# Fitting a minibinder to a C1q domain

The edge of a β-sheet offers backbone hydrogen bonds to almost any strand, so a binder must use its side chains to settle on one alignment. That was the problem posed by this target, a C1q domain-containing protein from Cyprinoidei. The 85-residue starting minibinder laid a strand between target strands and set three helices against the surrounding surface. All structures and binding effects described here were computed, not measured.

Target sequence: MASELQKIVDATEKKLKALETRIANSKVQIVKLQKENQGETSVFNGYIGPVNADTTLIYKKIYSNVGDAYNKSTGIFTAPVRGVYYFSFFYHCSVKNPTWLALYRNGKKEAITKHHKTECYTENGGNGLTLLLEKGDQVYMVLQKETWIWDGDDFVTVFCGFLLNAM

Starting binder: GVSFFFVVAASDSKDELISAFFEVFTKLMEQIIKKSGGKITPEVFAEFKEAYKIVKEIFEEVAKATGSDNSALKRIFANFDKMFS

Modelled complex:
């Protein structure tokens, strides 16, 4: 099979075998230390917030930023071309404190998620939406004042986006 | 046309398996975009979905083989399942 997908699968399997070998070679030591350090990572308390004012979340870890449109210093995506874009964000929340997280475009709320403090919510939250953006439109995530978001051991506070169709 | 794609997280994961998943998956998506000449087509989106399914299965097998408790990885998969559904 010479499909593009098969080539990607083969390359992925090689990388994963190398990862598996590395983990196996260091499992007795590093995996146990990482599990112990995972216990230590709960010392972060796992929270962003509470914030004193509506706060733009800054996502400092870049897994991918093709086109360099996301600015890790400001937390702002700036649409480089007019087009239809898809955005998704997800997070974890605590039952003791509310989470109100919204995706904004140019200061206007486009999507929200919220969890009230009286509800038990131990799973991921999030939303996704499609937006027609003009060049220069700014998109970013805002945590509402006096609310929290979990960014602890689960490491599930993620913001994604991509251009679906240039117009 | 050139595609624009980002995946960002609030903090670095200290779990090697989670970090590797994000690195491998986003790199695969970048390669798909590059090989398509930057065009977004139905075939590109189908390739994203198939790449995700394959990477998910591989990382599930690695987690199982290493005996890792990966509840966070499962939560990440739940979110990406929604994204690509």
């Amino acid at each position: 099979m010479a499909s593009e997908l098969q080539k990607i699968v083969d390359a992925t399997e090689k990388k994963l075998k190398a990862l598996e070998t590395r983990i196996a070679n260091s499992k007795v030591q590093i995996v146990k230390l990482q599990k112990e350090n995972q216990g230590e990572t709960s010392v972060f308390n796992g929270y962003i917030g509470p914030v004193n004012a509506d706060t733009t979340l800054i996502y400092k870890k870049i897994y991918s930023n093709v086109g360099d449109a996301y600015n890790k210093s400001t937390g702002i995506f700036t649409a480089p071309v007019r087009g239809v874009y898809y955005f998704s964000f997800f997070y974890h929340c605590s039952v003791k404190n509310p989470t109100w997280l919204a995706l904004y475009r140019n200061g206007k709320k486009e999507a929200i998620t919220k969890h009230h403090k009286t509800e038990c919510y131990t799973e991921n939250g999030g939303n996704g939406l499609t937006l027609l953006l003009e060049k220069g439109d700014q998109v970013y995530m805002v945590l509402q004042k006096e609310t929290w978001i979990w960014d602890g051991d689960d490491f599930v506070t993620v913001f994604c986006g991509f251009l679906l169709n240039a117009m | 046309g050139v595609s624009f794609f980002f995946v960002v997280a609030a903090s670095d994961s200290k779990d090697e398996l989670i970090s590797a998943f994000f690195e491998v998956f986003t790199k695969l998506m970048e390669q798909i975009i590059k090989k398509s000449g930057g065009k977004i087509t139905p075939e590109v989106f189908a390739e994203f979905k198939e790449a995700y399914k394959i990477v998910k299965e591989i990382f599930e097998e690695v987690a199982k083989a290493t005996g890792s408790d990966n509840s966070a990885l499962k939560r990440i998969f739940a979110n990406f399942d929604k994204m690509f559904s």

Below, target residues are labelled as such, and all others belong to the binder.

## Round 1: Val24 to Leu

Val24, in the first helix, only grazed target Thr12. With Leu there, predicted binding was about the same, and the edit was set aside. The longer side chain reached target Thr12 and Leu16, but this packing apparently added little.

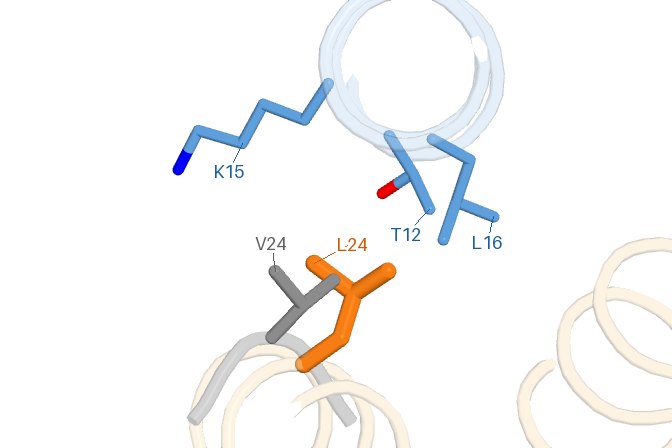
Val24 to Leu near target Thr12, Lys15 and Leu16, with the old side chain gray, the new one orange and target residues blue. Each close-up shows one of several predicted models, with close polar atoms joined by dashes; some don't hold up in repeat predictions, and the text doesn't count them.

## Round 2: Phe5 to Ile and Ile40 to Val

Phe5, in the strand, lay against target Ser64, Val66 and Phe162, while loop residue Ile40 touched target Leu164. The pair left predicted affinity essentially unchanged and was not kept. Ile5 still met target Phe162, and Val40 touched target Leu163 and Leu164, so the smaller hydrophobic residues seemed adequate substitutes.

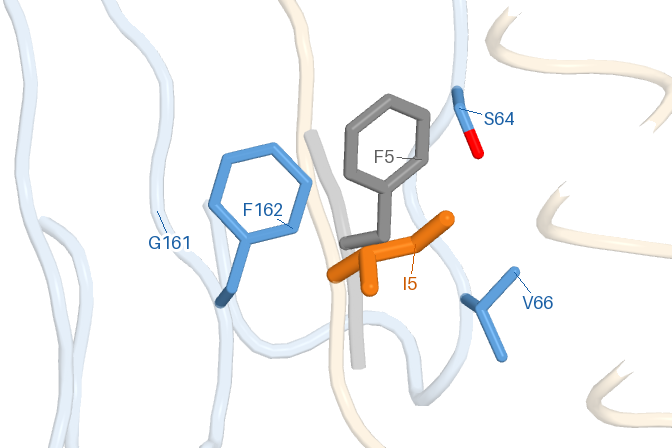
Phe5 to Ile beside target Ser64, Val66 and Phe162.

## Round 3: Val8 to Ala and Phe59 to Arg

Strand residue Val8 sat among target Tyr59, Ile62, Tyr70 and Phe159, and Phe59, in the second helix, met target Leu16 and Leu19. The variant was predicted to bind more weakly than the start. Its placement was too uncertain to assign contacts. Either removing nonpolar bulk or putting a charge beside leucines could have been responsible.

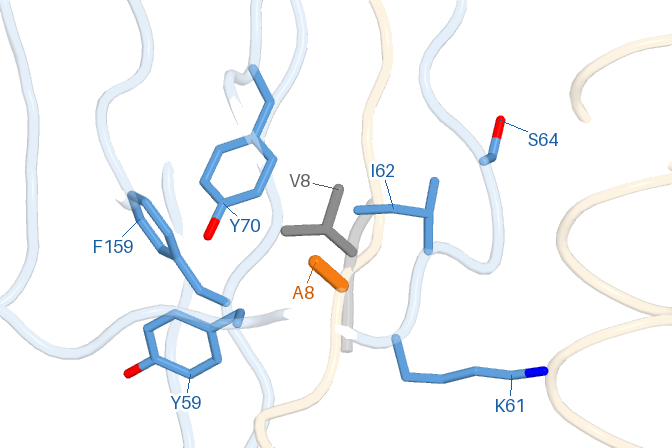
Val8 to Ala, with target Tyr59, Ile62, Tyr70 and Phe159.

## Round 4: Phe4 to Thr

Just before the strand, Phe4 rested on target Gly67, Pro80, Val81 and Leu163. The Thr variant was predicted to bind far more tightly and became the best design so far. Thr4 kept the backbone hydrogen bond to target Leu163 but now packed against target Phe77 and Tyr85, while Val2 reached target Val81. The smaller residue may have let this end of the chain settle more comfortably.

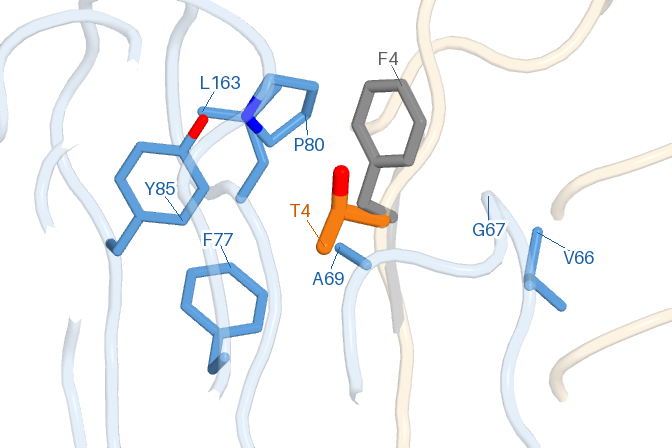
Phe4 to Thr among target Phe77, Pro80, Tyr85 and Leu163.

## Round 5: Val7 to Ile

Val7 paired its backbone with target Tyr63 and Ser64 and touched target Cys160. With Ile, the design was predicted to bind more weakly, so Val stayed. Ile7 made the same contacts, but Phe22 lost target Val158 and Glu23 lost target Tyr63. The extra bulk perhaps nudged the first helix away.

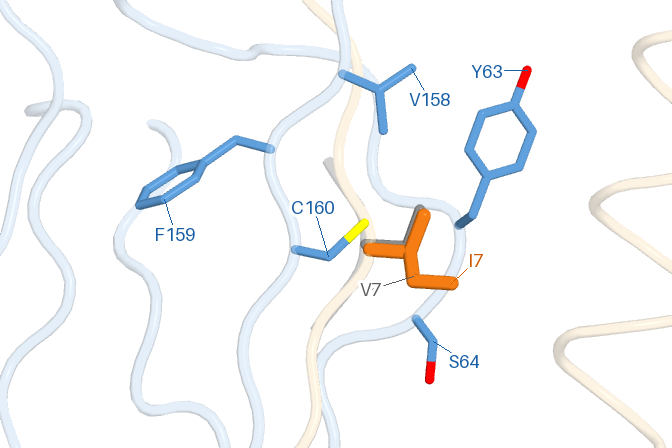
Val7 to Ile beside target Tyr63, Ser64 and Cys160.

## Round 6: Phe6 to Met and Asp15 to Asn

Phe6 occupied an aromatic pocket including target Tyr70, Phe77 and Phe159, and loop residue Asp15 lay near the like charge of target Asp154. Tighter binding was predicted, and both edits joined Thr4 in the best design so far.

The strand slid by one residue, changing its register, or alignment with the target's strands. Met6 paired with target Val66 and touched target Phe162, Val7 entered the aromatic pocket, and Phe5 took over Thr4's backbone bond to target Leu163. Asn15 hydrogen-bonded to target Asp154. Both the new register and relief of repulsion may have helped, and neither edit can be credited alone.

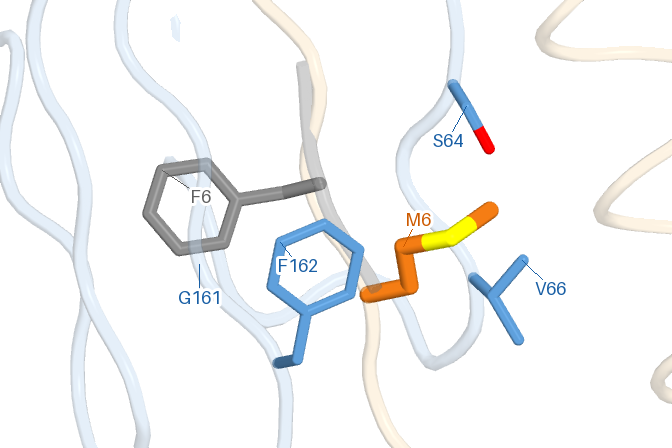
Phe6 to Met near target Val66 and Phe162, with the old binder laid onto the new pose.

## Round 7: Val7 to Ile and Ser19 to Asp

Val7 now touched target Tyr70, Phe77, Phe159 and Gly161, while Ser19, in the first helix, brushed target Tyr63. The pair weakened predicted binding and was dropped. Asp19 formed a salt bridge with target Lys61 and a hydrogen bond to target Tyr63, while Ile7 traded target Phe77 for target Asn65. A poorer pocket fit, or the cost of stripping water from Asp, might have outweighed the new bonds.

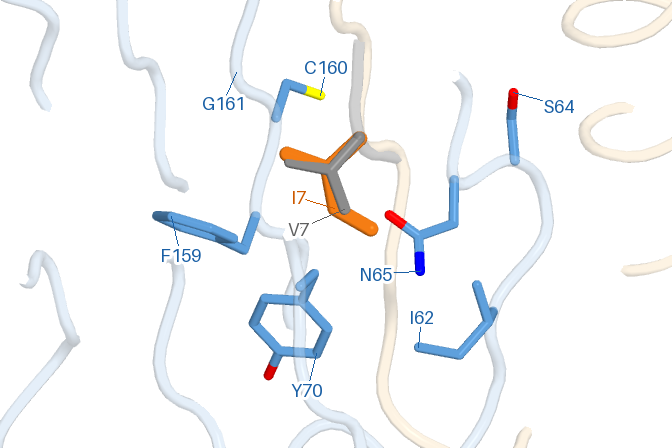
Val7 to Ile among target Asn65, Tyr70 and Phe159.

## Round 8: Asp12 to Asn and Leu28 to Phe

Loop residue Asp12 just reached target Lys61, and Leu28, in the first helix, touched target Ile8. This variant was predicted to bind more weakly than the best design so far. Asn12 made only glancing contacts, while Phe28 spread across target Leu5, Ile8 and Val9. The contacts did not explain the loss.

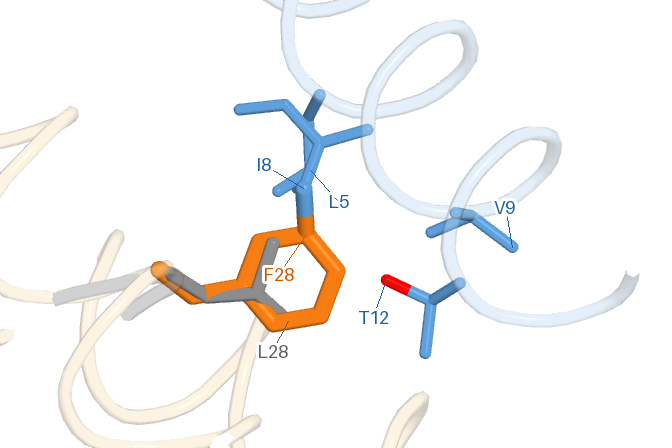
Leu28 to Phe against target Leu5, Ile8 and Val9.

## Round 9: Phe5 to Val and Val7 to Ile

Phe5 now covered target Gly67, Pro80, Val81 and Leu163, with Val7 in the aromatic pocket. Predicted affinity fell sharply, and neither edit was kept. Val5 paired with target Val66, and Ile7 with target Tyr63 and Ser64. The strand had slipped back to its original register, a plausible cause of the loss.

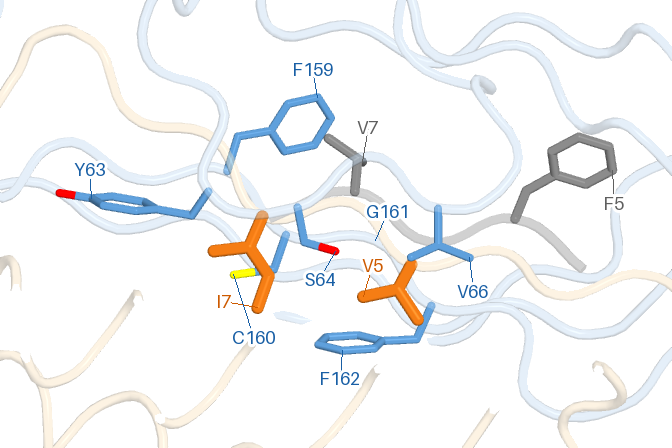
Phe5 to Val and Val7 to Ile near target Tyr63, Val66 and Phe162, with the old binder laid onto the new pose.

## Round 10: Ser13 to Gln and Phe45 to Met

Loop residue Ser13 hydrogen-bonded to the backbone of target Asp153, and Phe45, in the second helix, leaned on target Phe162. The result was predicted to bind more weakly and was discarded. Gln13 only skimmed the target, Met45 moved to target Leu164, and Phe5 left target Pro80 and Val81. Either edit could have removed a support for the pose.

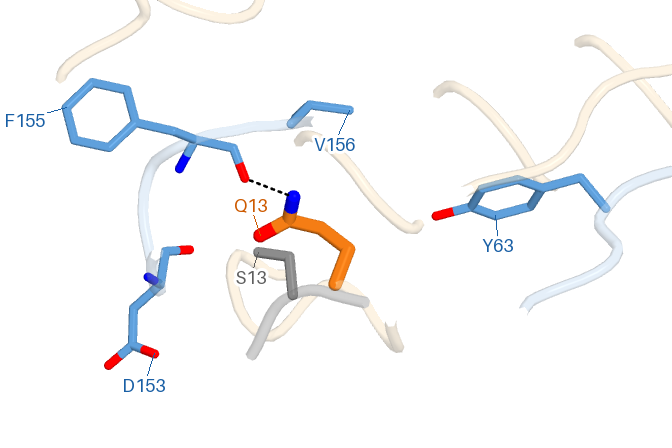
Ser13 to Gln near target Asp153, Phe155 and Val156.

## Round 11: Ala9 to Val and Phe22 to Gln

Strand residue Ala9 touched target Tyr59, while Phe22, in the first helix, spanned target Tyr63 and Val158. Much weaker binding was predicted, and the pair was dropped. Val9 added packing with target Ile62, Tyr70 and Phe159, but Val7 lost part of its own, and Gln22 no longer reached target Val158. Crowding along the strand and loss of the ring were both possible causes.

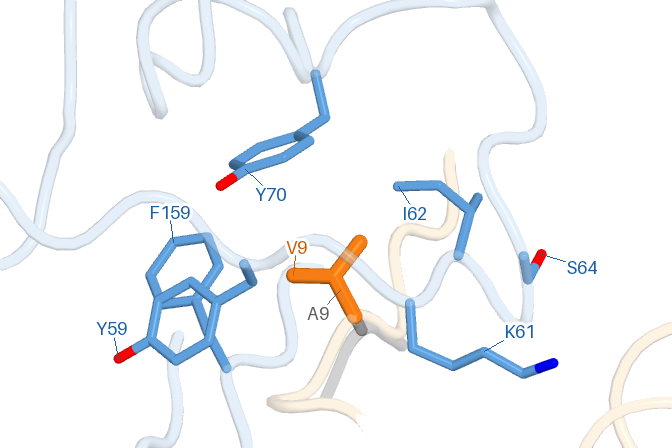
Ala9 to Val among target Tyr59, Ile62, Tyr70 and Phe159.

## Round 12: Phe22 to Leu

This edit replaced the ring lying on target Tyr63 and Val158 with a smaller hydrophobic group. The design was predicted to bind more weakly, so Phe remained. Like Gln, Leu22 kept only target Tyr63, and Phe5 also left target Pro80 and Val81. Position 22 seemed to need reach as well as hydrophobicity.

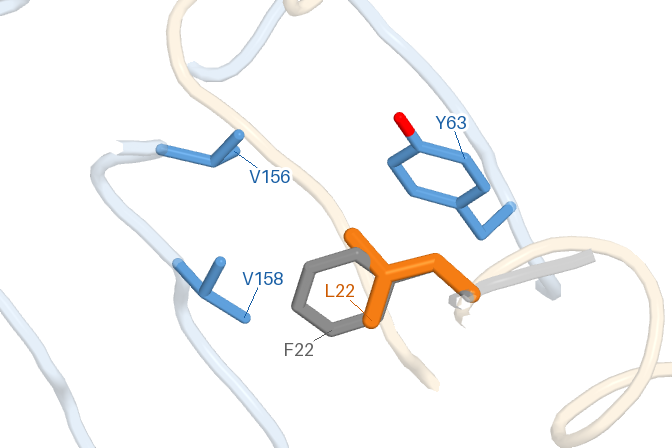
Phe22 to Leu beside target Tyr63, Val156 and Val158.

## Round 13: Thr4 to Phe

In the shifted register, Thr4 had only light contact with target Val66, Gly67 and Leu163. Restoring Phe gave a design predicted to bind far more weakly, and Thr was retained. Phe4 packed against a patch including target Phe77 and Tyr85 and bonded to the backbone of target Leu163. It may have competed with Phe5 for this region, although contacts alone did not explain so large a loss.

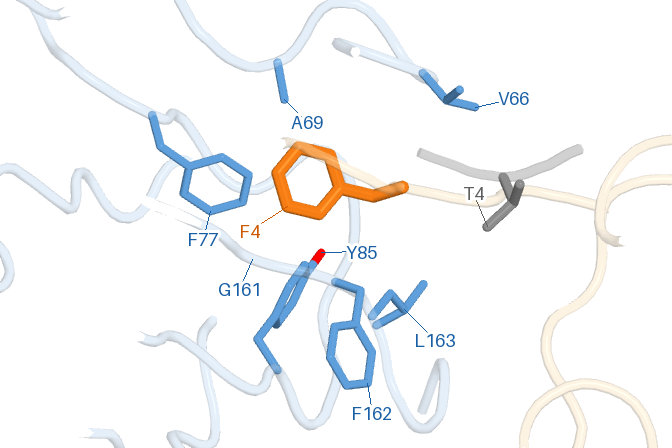
Thr4 to Phe near target Phe77, Tyr85 and Leu163, with the old binder laid onto the new pose.

## Round 14: Ala9 to Gly and Ser11 to Asn

Ala9 paired with the backbone of target Phe159, and Ser11, just past the strand, hydrogen-bonded to target Asp151 and Thr157. Predicted binding was far weaker than for the best design so far. The pose shifted, with Gly9 pairing with target Lys60 and Lys61 and Asn11 keeping only target Asp151. Glycine's flexibility or the loss of serine's bonds may have freed the strand to slide.

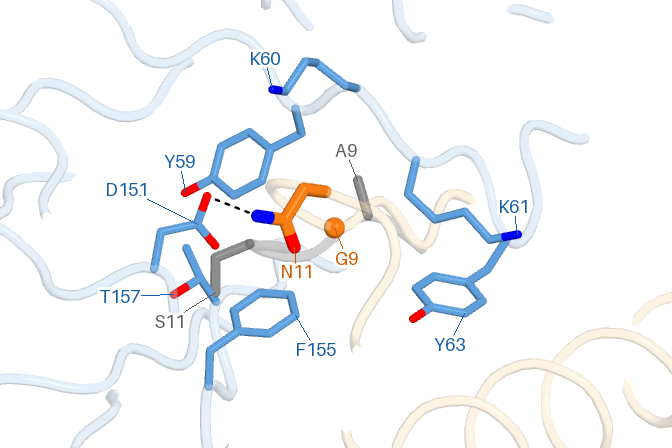
Ala9 to Gly and Ser11 to Asn near target Lys61, Asp151 and Thr157, with the old binder laid onto the new pose.

## Round 15: Phe5 to Val

Phe5, lying over target Gly67, Pro80, Val81 and Leu163, was now edited alone. The variant was predicted to bind far more weakly and was not kept. Val5 took Met6's place at target Val66 and Phe162. This edit thus sufficed for the slippage seen in round 9, suggesting that the ring anchored the shifted register.

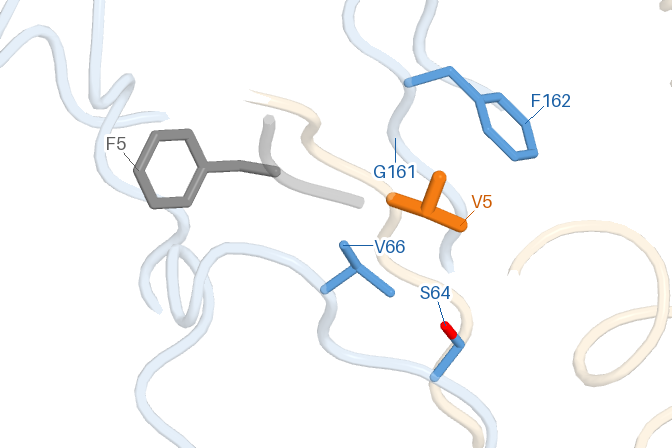
Phe5 to Val near target Val66 and Phe162, with the old binder laid onto the new pose.

## Round 16: Thr4 to Asn and Phe80 to Tyr

Thr4 sat loosely by target Val66, Gly67 and Leu163, and Phe80, in the third helix, met target Phe90. Together the edits greatly weakened predicted binding, and both were dropped. Asn4 stayed peripheral, while Tyr80 left target Phe90 and merely grazed target Val158 and Cys160. A hydroxyl may have suited this nonpolar patch poorly, but its effect was not isolated.

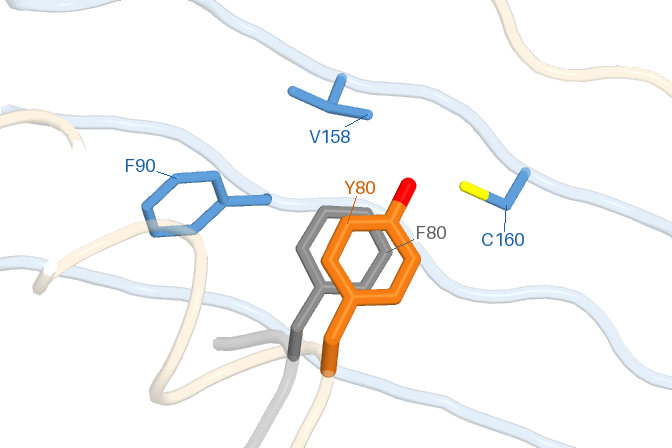
Phe80 to Tyr near target Phe90, Val158 and Cys160.

## Round 17: Asp12 to Glu

Asp12 made marginal contact with target Lys61. Lengthening it to Glu made no appreciable difference to predicted binding, and Asp stayed. Glu12 rested against target Lys60, so either acid seemed acceptable beside these lysines.

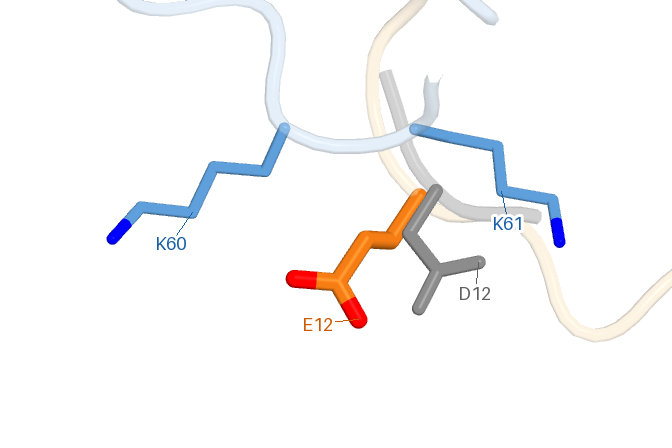
Asp12 to Glu beside target Lys60 and Lys61.

## The design with Phe4 to Thr, Phe6 to Met and Asp15 to Asn

The best design overall came from round 6. It was predicted to bind far more tightly than the start, with a confidently modelled interface.

Final binder: GVSTFMVVAASDSKNELISAFFEVFTKLMEQIIKKSGGKITPEVFAEFKEAYKIVKEIFEEVAKATGSDNSALKRIFANFDKMFS

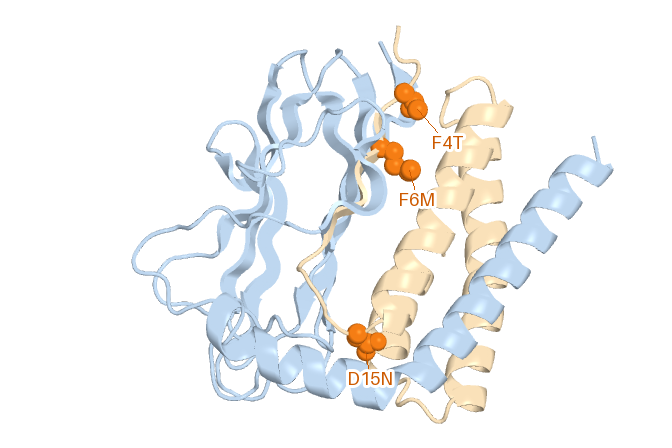
The final complex, with the target pale blue, the binder pale orange and the side chains of Thr4, Met6 and Asn15 as orange spheres.

## What this target wants from a binder

The predictions favored a strand, residues 5 to 10, paired along both edges and held in one register. In that arrangement Phe5 covered target Pro80 and Val81, Met6 lay on target Val66 and Phe162, and compact Val7 and Ala9 faced aromatic target residues. Position 4 did far better with Thr than with Phe.

Beyond the strand, the favored design used small, neutral hydrogen-bonding residues, Ser11, Ser13 and Asn15, against the acidic loop bearing target Asp151, Asp153 and Asp154. Its helices supplied rings, with Phe22 on target Tyr63 and Val158, Phe45 on target Phe162 and Phe80 on target Phe90. Of these loop and helix positions, only 22 was tested alone.

The predictions argued against shrinking Phe5 or Phe22 in this register and against enlarging Val7. More tentatively, they disfavored polar groups on hydrophobic patches and an acid beside target Asp154. Added contacts alone were a poor guide, since several variants gained them and were still predicted to bind more weakly.